# Reading a Peroxiredoxin Surface with a Nanobody

## The surface to be covered

The target is a thioredoxin-dependent peroxiredoxin, an enzyme that reduces peroxides; the sequence shown may be one domain of it. The binder is a nanobody, a single antibody domain that makes contact mainly through three loops, CDR1 to CDR3. All structures here are computed models, and whether a replacement strengthens, weakens or preserves binding is likewise a computed judgment, not a measurement.

Target sequence: MKLSDLRGQKVVLYFYPKDDTPGCTKEACSFRDSFAEFGRRGIKVLGVSLDDERSHRKFADKYKLPFTLLADTDHAVAEAYGVYGEKQFMGKKYMGVSRKTFLIDEQGKIKKVFDKVNVEEHADEVLKAF

Starting binder sequence: QVQLQESGGGLVQAGGSLRLSCAASGNTFSIFAMGWYRQAPGKEREFVAGIVLDRTNYADSVKGRFTISRDNAKNTVYLQMNSLKPEDTAVYYCAAFSLLGLRSYWGQGTQVTVSS

Numbering is sequential along each chain, so binder numbers can differ from antibody schemes.

The binder covers a mostly greasy patch with a charged rim. The target's N-terminal loop (Met1 to Gln9) lies on one side and its helix from Ala76 to Tyr81 on another. Strand residues such as Leu13, Leu46 and Leu70 offer hydrophobic surface, and the loop from Gly108 to Ile110 forms a further edge. Asp74, Glu79 and Lys109 supply charge.

In the starting model, the binder's Phe97 and Leu99, both in CDR3, cover much of the hydrophobic ground. Its framework joins in: Tyr37 hydrogen-bonds to the backbone of the target's Ala76, and Arg45 forms a salt bridge with Asp74.

## CDR1 and its neighbors over Tyr81

The first step combines I31D + F32I + L53R + L99A. In the template, Ile31 has no lasting contact, Phe32 lies against the target's Tyr81, Leu53 covers Ile104 and the Gly108–Ile110 loop, and Leu99 sits among Leu6, Leu13 and Leu46. When you put these four replacements into the binder, predicted affinity for the target falls, and the template stays. The pose shifts. Ile32 loses Tyr81, Arg53 keeps only Lys109 and Ile110, and Ala99 makes just slight contacts. Alanine's small side chain probably gives up useful hydrophobic surface, but the four effects cannot be separated.

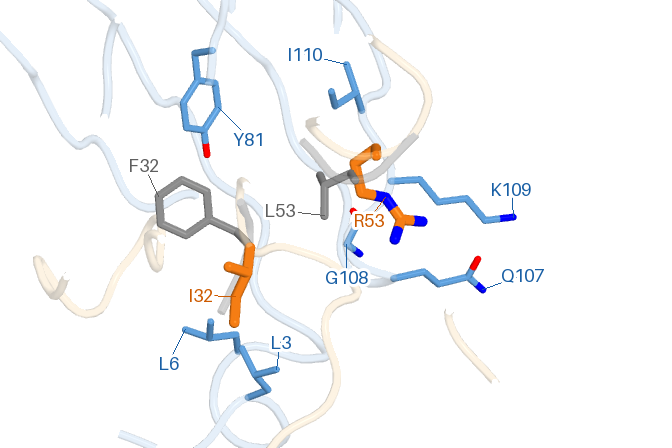
Close-up of L53R and F32I, with the old side chains in gray, the new ones in orange and target residues, including Tyr81, Gly108, Lys109 and Ile110, in blue. Each close-up shows one of several predicted models, with close polar atoms joined by dashes; a bond that most other predictions lack is treated as absent in the text.

The next step is I31P + F32M + V52I + L99F. Ile31 again starts without a stable partner, Phe32 and Val52 both meet the target's Tyr81, and Leu99 occupies its leucine-lined site. Scoring of the set against the target places it far below the template, which is kept. Pro31 gains Ile104 and Gly108, and Ile52 gains Phe102 and Ile110, yet Met32 loses Tyr81 and Phe99 moves to Val11 and Ile104 as the pose shifts. A likely factor is that phenylalanine is too bulky for leucine's place at 99, though no single replacement can be blamed.

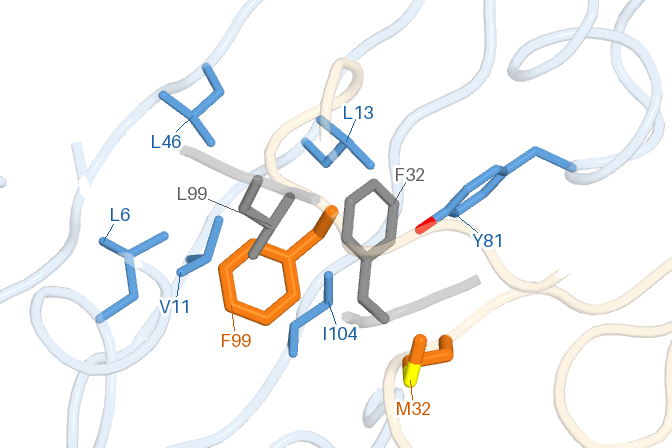
Close-up of L99F and F32M, with the target's Leu6, Val11, Leu13, Leu46, Tyr81 and Ile104.

A third combination is F32P + G50D + F97L. Phe32 contacts the target's Tyr81, Gly50 lightly meets Ala80, and Phe97 spans Ala76, Val77 and Ala80. The set may render the binder, relative to the template, much less potent at binding the target, so the template remains. The model gives no trustworthy placement for this variant, so there are no new contacts to explain the drop or to divide it among the three.

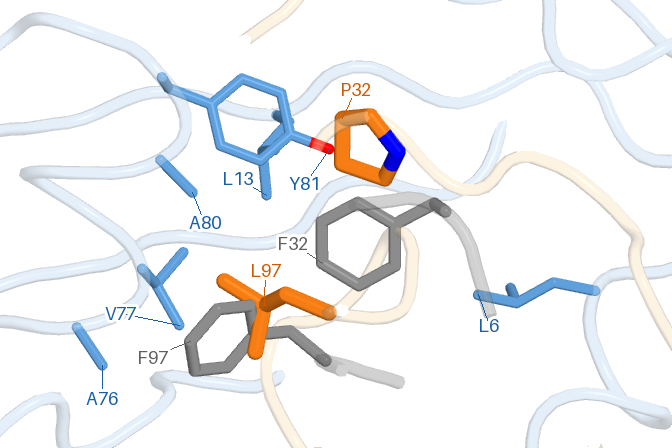
Close-up of F97L and F32P, with the target's Leu6, Leu13, Ala76, Val77, Ala80 and Tyr81.

## The start of CDR1 and the Arg55 edge

Now S30L + F32M + R55I are tried together. Ser30 has no stable target contact, Phe32 touches Tyr81, and Arg55 lies along the target's Ile110 and Val113. With this trio in place, predicted affinity for the target holds at about the same level, and the template is retained. Leu30 reaches Leu3 and Leu6, Met32 turns to Ile104 and Gly108, and Ile55 keeps only a light touch on its old partners. The new hydrophobic contacts may offset what is lost.

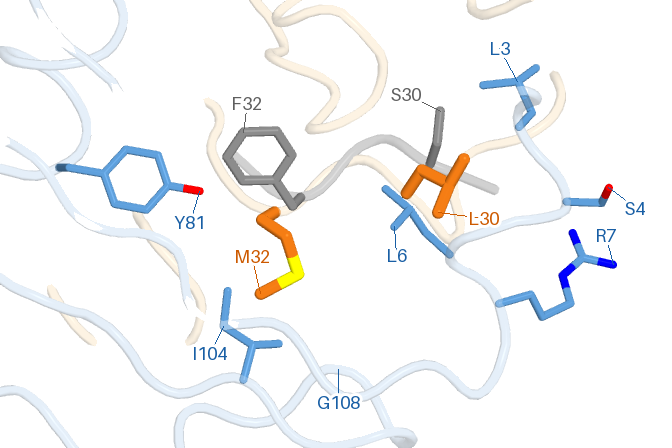
Close-up of F32M and S30L, with target residues including Leu3, Leu6, Tyr81, Ile104 and Gly108.

R55V then tests position 55 alone, where the template's Arg55 rests on the target's Ile110 and Val113. Scoring places R55V below the template, which does not change. Val55 still meets Ile110 but no longer Val113. The shorter side chain covers less surface, which may contribute; the contacts alone do not settle the matter.

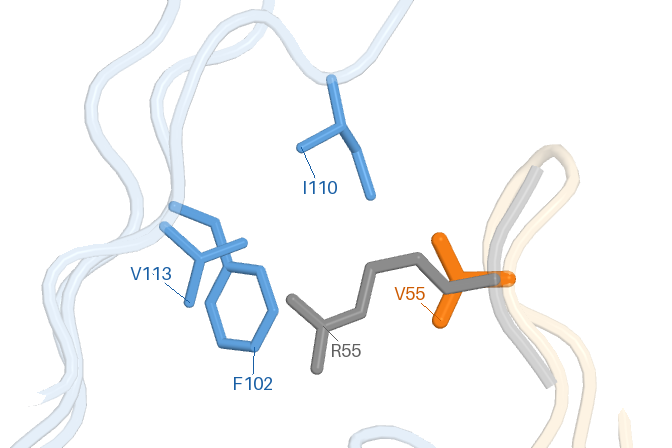
Close-up of R55V, with the target's Phe102, Ile110 and Val113.

Another step joins S30G + F32H + M34V. Ser30 and Met34 lack stable contacts in the template, while Phe32 leans on the target's Tyr81. Together they may render the binder more potent at binding the target, by prediction, and this design becomes the new template. Gly30 pairs backbone to backbone with Asp5, His32 both hydrogen-bonds to Tyr81 and lies against it, and Val34 meets Met1. Elsewhere, the binder's Asn72 reaches Lys2, while Ala33 loses Tyr81 and Arg55 loses Val113. A polar ring at 32 plausibly suits tyrosine's hydroxyl as well as its aromatic face, but the credit belongs to the trio.

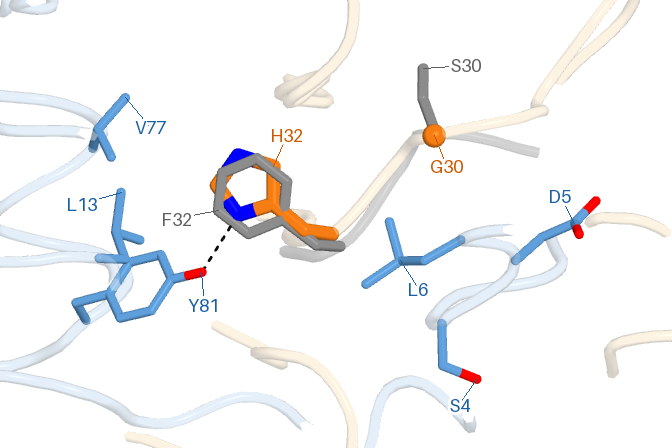
Close-up of F32H and S30G, with target residues including Ser4, Asp5, Leu6, Val77 and Tyr81.

## The tips of CDR1 and CDR2

D54Y is a single replacement in CDR2. The template's Asp54 lightly touches the target's Lys109 and Ile110. When you put D54Y into the binder, predicted affinity for the target falls sharply, and the template stays. Tyr54 finds no stable partner, and the pose shifts: His32 gains Ile104 and the backbone of Gly108, but Arg45 loses its hydrogen bond to the backbone of Asp74 and Phe47 loses Ala80. Removing a negative charge near Lys109 is one plausible cost.

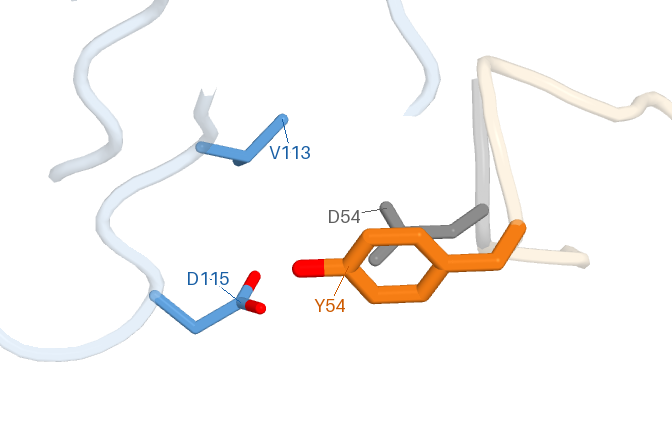
Close-up of D54Y, with the old binder laid onto the new pose and the target's Val113 and Asp115 drawn.

I31Q, also alone, changes a CDR1 residue that in this template lies on the target's Leu3. Scoring against the target places it about level with the template, which is kept. Gln31 moves to Gly108 as the pose shifts. His32 gives up Tyr81 and Asn72 gives up Lys2, while Ala33 regains Tyr81, Arg55 regains Val113 and Phe97 gains Ala80. These gains and losses may simply balance.

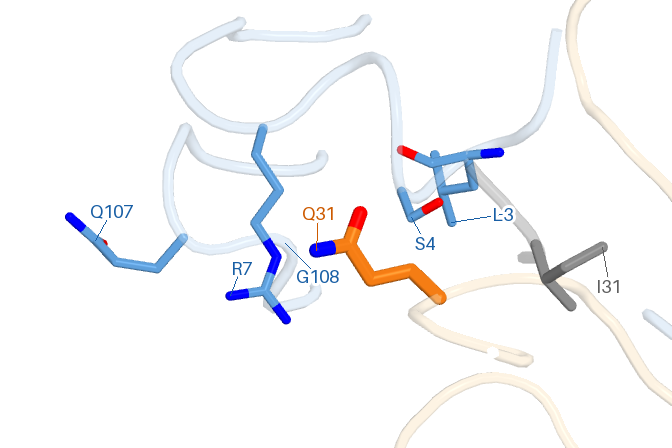
Close-up of I31Q, with the old binder laid onto the new pose and target residues including Leu3, Ser4, Gln107 and Gly108.

L53V trims one CDR2 side chain. Leu53 covers the target's Ile104, Gly108 and Ile110. The replacement may render the binder more potent at binding the target, according to the prediction, and it is carried into the template. Val53 itself touches only Lys109, so its own contacts do not explain the gain. Around it, Ile31 forms a backbone-to-backbone hydrogen bond with Ser4, and His32 reaches Ser4 and Ile104, although Arg45 loses its hydrogen bond to the Asp74 backbone. The smaller side chain perhaps lets CDR1 settle better.

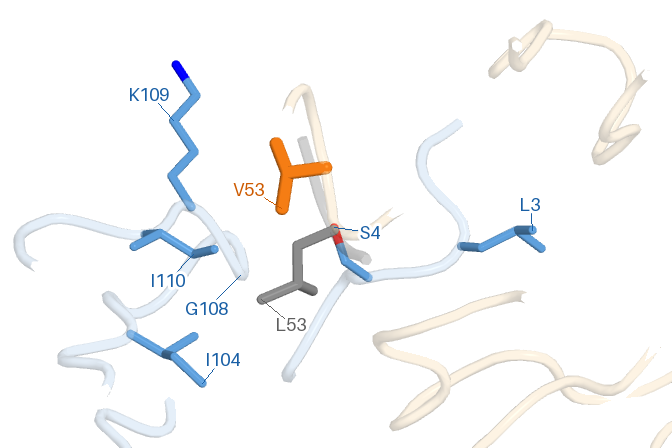
Close-up of L53V, with target residues including Ser4, Ile104, Gly108, Lys109 and Ile110.

## CDR3 and the hydrophobic floor

The next set is F29S + S98D + L102I + S104L. Phe29 lies on the target's Arg7, Leu102 only grazes Leu70, and Ser98 and Ser104 have no stable contact. With all four in the binder, predicted affinity for the target rises, and the set enters the template. Ser29 pairs through its backbone with Asp5 and Leu6, Ile102 settles on Leu46, Thr68 and Leu70, and Leu104 covers Val77. Asp98 still touches nothing. Phe97 gains Leu70 and Tyr81 while losing Ala76, and Leu99 gains Ile104. Fuller hydrophobic cover from CDR3 is a reasonable explanation, with the credit shared.

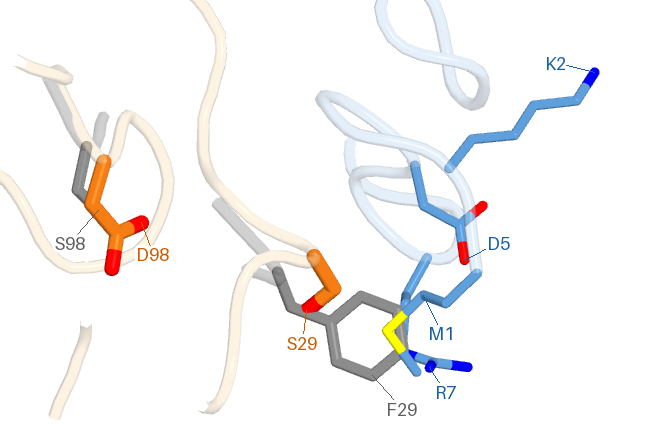
Close-up of F29S and S98D, with the target's Met1, Lys2, Asp5 and Arg7.

G50S + N57D + F97Y + L104I follows. Gly50 skims the target's Ala80, Asn57 hydrogen-bonds to the backbone of Ala80 and touches Gly82, Phe97 covers Leu70, Val77 and Tyr81, and Leu104 sits on Val77. Scoring places the set below the template, which stands. Ser50 gains a hydrogen bond to the Ala80 backbone and Tyr97 keeps all of Phe97's partners, but Asp57 loses its hydrogen bond and Ile104 trades Val77 for a weak touch on Ala76. Asp57 also comes near Glu79, where like charges may repel; the separate contributions remain unknown.

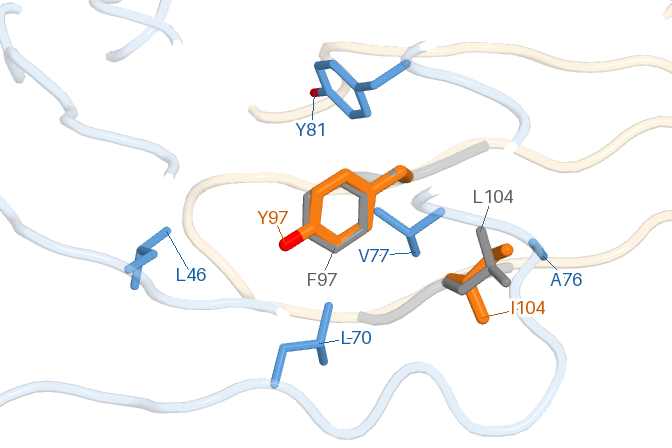
Close-up of F97Y and L104I, with the target's Leu46, Leu70, Ala76, Val77 and Tyr81.

The step F97W + L99G + L100F stays within CDR3. Phe97 has the partners just described, Leu99 fills a site formed by the target's Leu6, Val11, Leu13 and Ile104, and Leu100 meets Leu6 and Gln9 while its backbone hydrogen-bonds to Lys44. This trio may render the binder far less potent at binding the target, on the computed ranking, so the template is unchanged. Trp97 adds Leu13 and Phe100 keeps the backbone bond, but Gly99 hardly meets the surface, and several CDR1 hydrogen bonds disappear. Glycine has no side chain to fill the greasy site, a likely part of the loss.

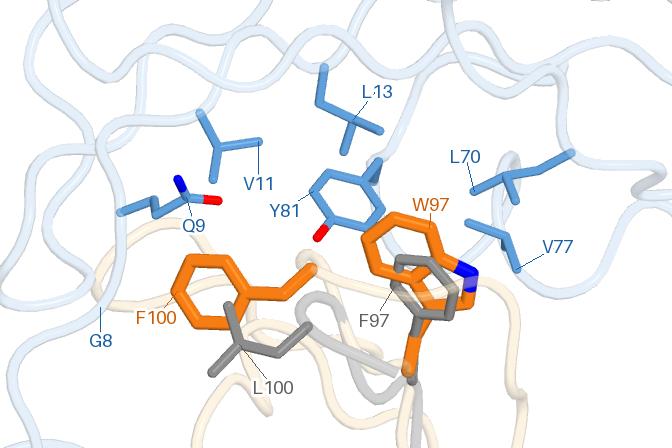
Close-up of F97W and L100F, with target residues including Gln9, Val11, Leu13, Leu70, Val77 and Tyr81.

## Residue 32, CDR3 and the surrounding contacts

H32N isolates position 32. His32 hydrogen-bonds to the target's Tyr81 and to the backbone of Gly108, and also lies against Tyr81, Ile104 and Gly108. When you put H32N into the binder, predicted affinity for the target holds, and the template is kept. Asn32 retains both hydrogen bonds and Ile104 while losing the other packing. Preserved polarity probably matters more here than the ring.

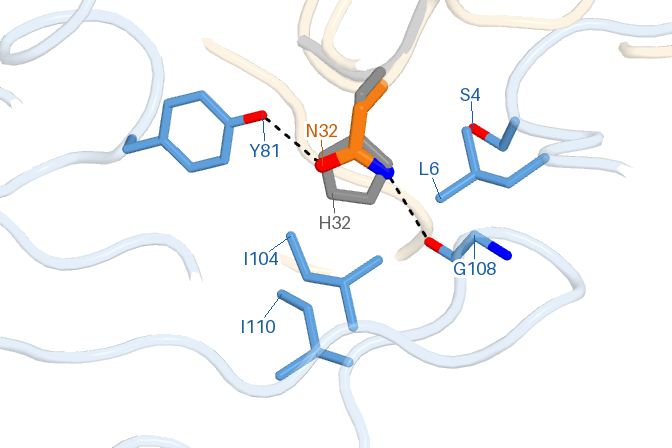
Close-up of H32N, with target residues including Ser4, Tyr81, Ile104, Gly108 and Ile110.

S29G + V34G + R55E + L100Y spreads across all three loops. Ser29 pairs through its backbone with the target's Asp5 and Leu6, Val34 brushes Ala80, Arg55 rests on Ile110, and Leu100 has the contacts given above. Scoring places the set about level with the template, which remains. Gly29 keeps only a slight touch on Leu6, Gly34 is much like Val34, and Glu55 contacts nothing stable. Tyr100 moves to Val11 but keeps its backbone bond to Lys44. The contacts mostly shrink, so they do not explain why the prediction holds steady.

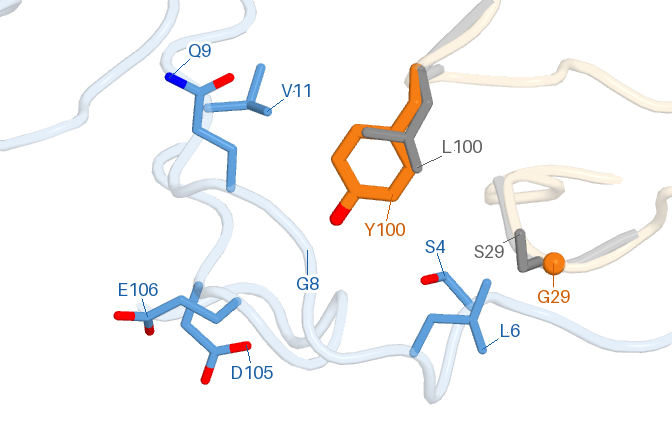
Close-up of L100Y and S29G, with target residues including Ser4, Leu6, Gln9 and Val11.

T28N + L99M + L100M comes next. Thr28 touches the target's Leu3, and Leu99 and Leu100 sit in their usual hydrophobic surroundings. The trio may render the binder about as potent as the template at binding the target, in the model's estimate, and the template stays. Asn28 loses Leu3, Met99 keeps Val11 and Ile104, and Met100 keeps Leu6 and Gln9 without the backbone bond to Lys44. Methionine is also hydrophobic and flexible, which may be why it serves in leucine's place.

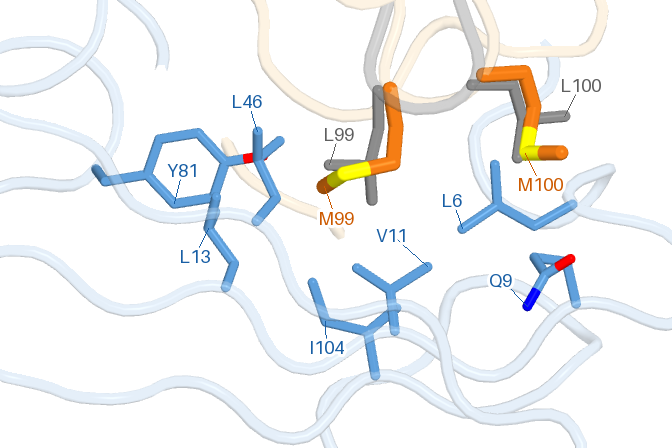
Close-up of L99M and L100M, with target residues including Leu6, Gln9, Val11, Leu13 and Ile104.

V52F + N57Y + F97L alters two CDR2 positions and one in CDR3. Val52 meets the target's Tyr81 and Ile110, Asn57 hydrogen-bonds to the Ala80 backbone, and Phe97 covers Leu70, Val77 and Tyr81. With these changes, predicted affinity for the target falls steeply, and the template is retained. Phe52 adds Phe102, but Tyr57 lacks the hydrogen bond, Leu97 loses Leu70, and Leu99 loses Val11 and Ile104. Leucine's smaller, non-aromatic side chain may cover too little at 97, though the three are not separable.

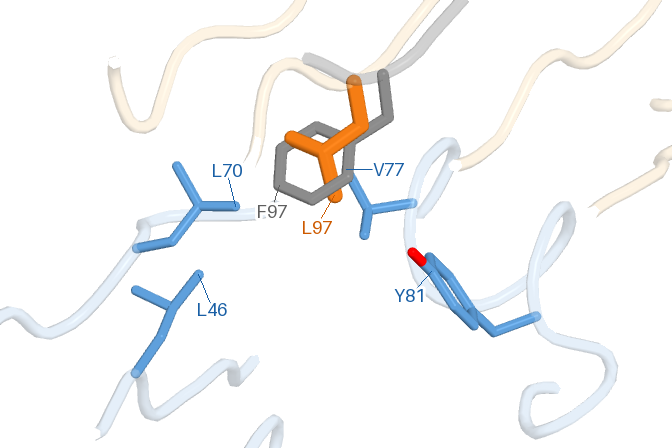
Close-up of F97L, with the target's Leu46, Leu70, Val77 and Tyr81.

I31V + H32F + F97P + L100G restores the starting residue at 32 and changes three others. Ile31 touches the target's Leu3 and pairs with the Ser4 backbone; His32, Phe97 and Leu100 hold the contacts already described. Scoring places the set far below the template, which is unchanged. Val31 and Gly100 have no stable contact, Phe32 loses Tyr81, and Pro97 keeps only Val77 as the pose shifts. Proline's small, non-aromatic side chain likely leaves hydrophobic surface uncovered, but the damage is shared.

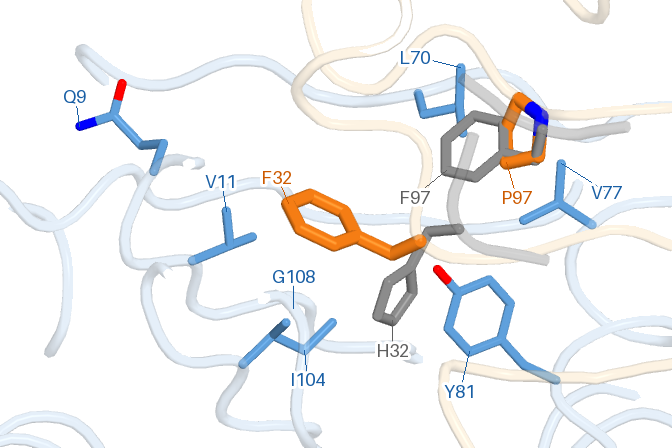
Close-up of H32F and F97P, with target residues including Leu70, Val77, Tyr81, Ile104 and Gly108.

## What this surface asks of a binder

The best design overall is the template formed by S30G + F32H + M34V, then L53V, then F29S + S98D + L102I + S104L. It is predicted to bind far better than the starting binder, with a confidently modelled interface.

Final binder sequence: QVQLQESGGGLVQAGGSLRLSCAASGNTSGIHAVGWYRQAPGKEREFVAGIVVDRTNYADSVKGRFTISRDNAKNTVYLQMNSLKPEDTAVYYCAAFDLLGIRLYWGQGTQVTVSS

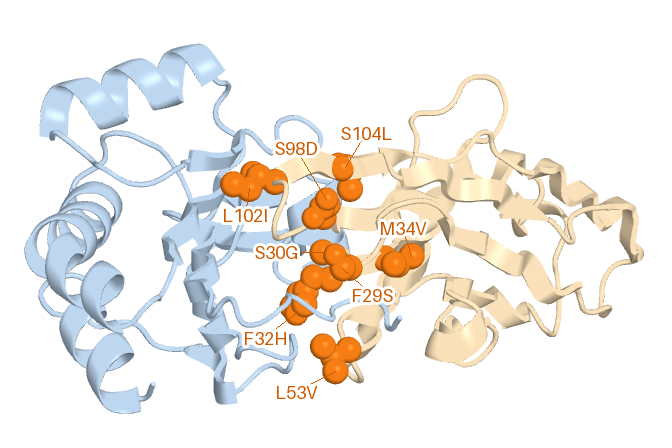
The whole final complex, with the target in pale blue, the binder in pale orange and the side chains that differ from the start shown as orange spheres.

The predictions favor a hydrophobic CDR3. Position 97 appears to want phenylalanine: leucine, tyrosine, tryptophan and proline all appear only in sets that rank lower. Position 99 suits leucine, and methionine is tolerated in company; alanine, glycine and phenylalanine accompany losses. Ile102 and Leu104 extend the cover over the target's Leu46, Leu70 and Val77, but their benefit is known only jointly. Position 100 seems more tolerant, since tyrosine and methionine occur in sets that hold.

At position 32, a polar side chain that can hydrogen-bond to the target's Tyr81 looks suitable, and asparagine alone does as well as histidine. In CDR2, valine is favored over leucine at 53, and Asp54 should not become tyrosine; both results come from single replacements. Gly50, Val52 and Asn57 are best kept, more cautiously, because their alternatives were tried only in groups. Arginine at 55 beats valine in isolation, yet isoleucine and glutamate sit in sets that hold, so its role is unsettled. Position 31 accepts glutamine alone.

The framework's Tyr37, Arg45, Phe47 and Trp106 support the helix side and Asp74, though no replacement tests them. Overall, the predictions favor filling the greasy floor with well-sized side chains, keeping polar groups where Tyr81 and the Ala80 backbone can pair with them, and avoiding both undersized residues in CDR3 and bulk at the tip of CDR2.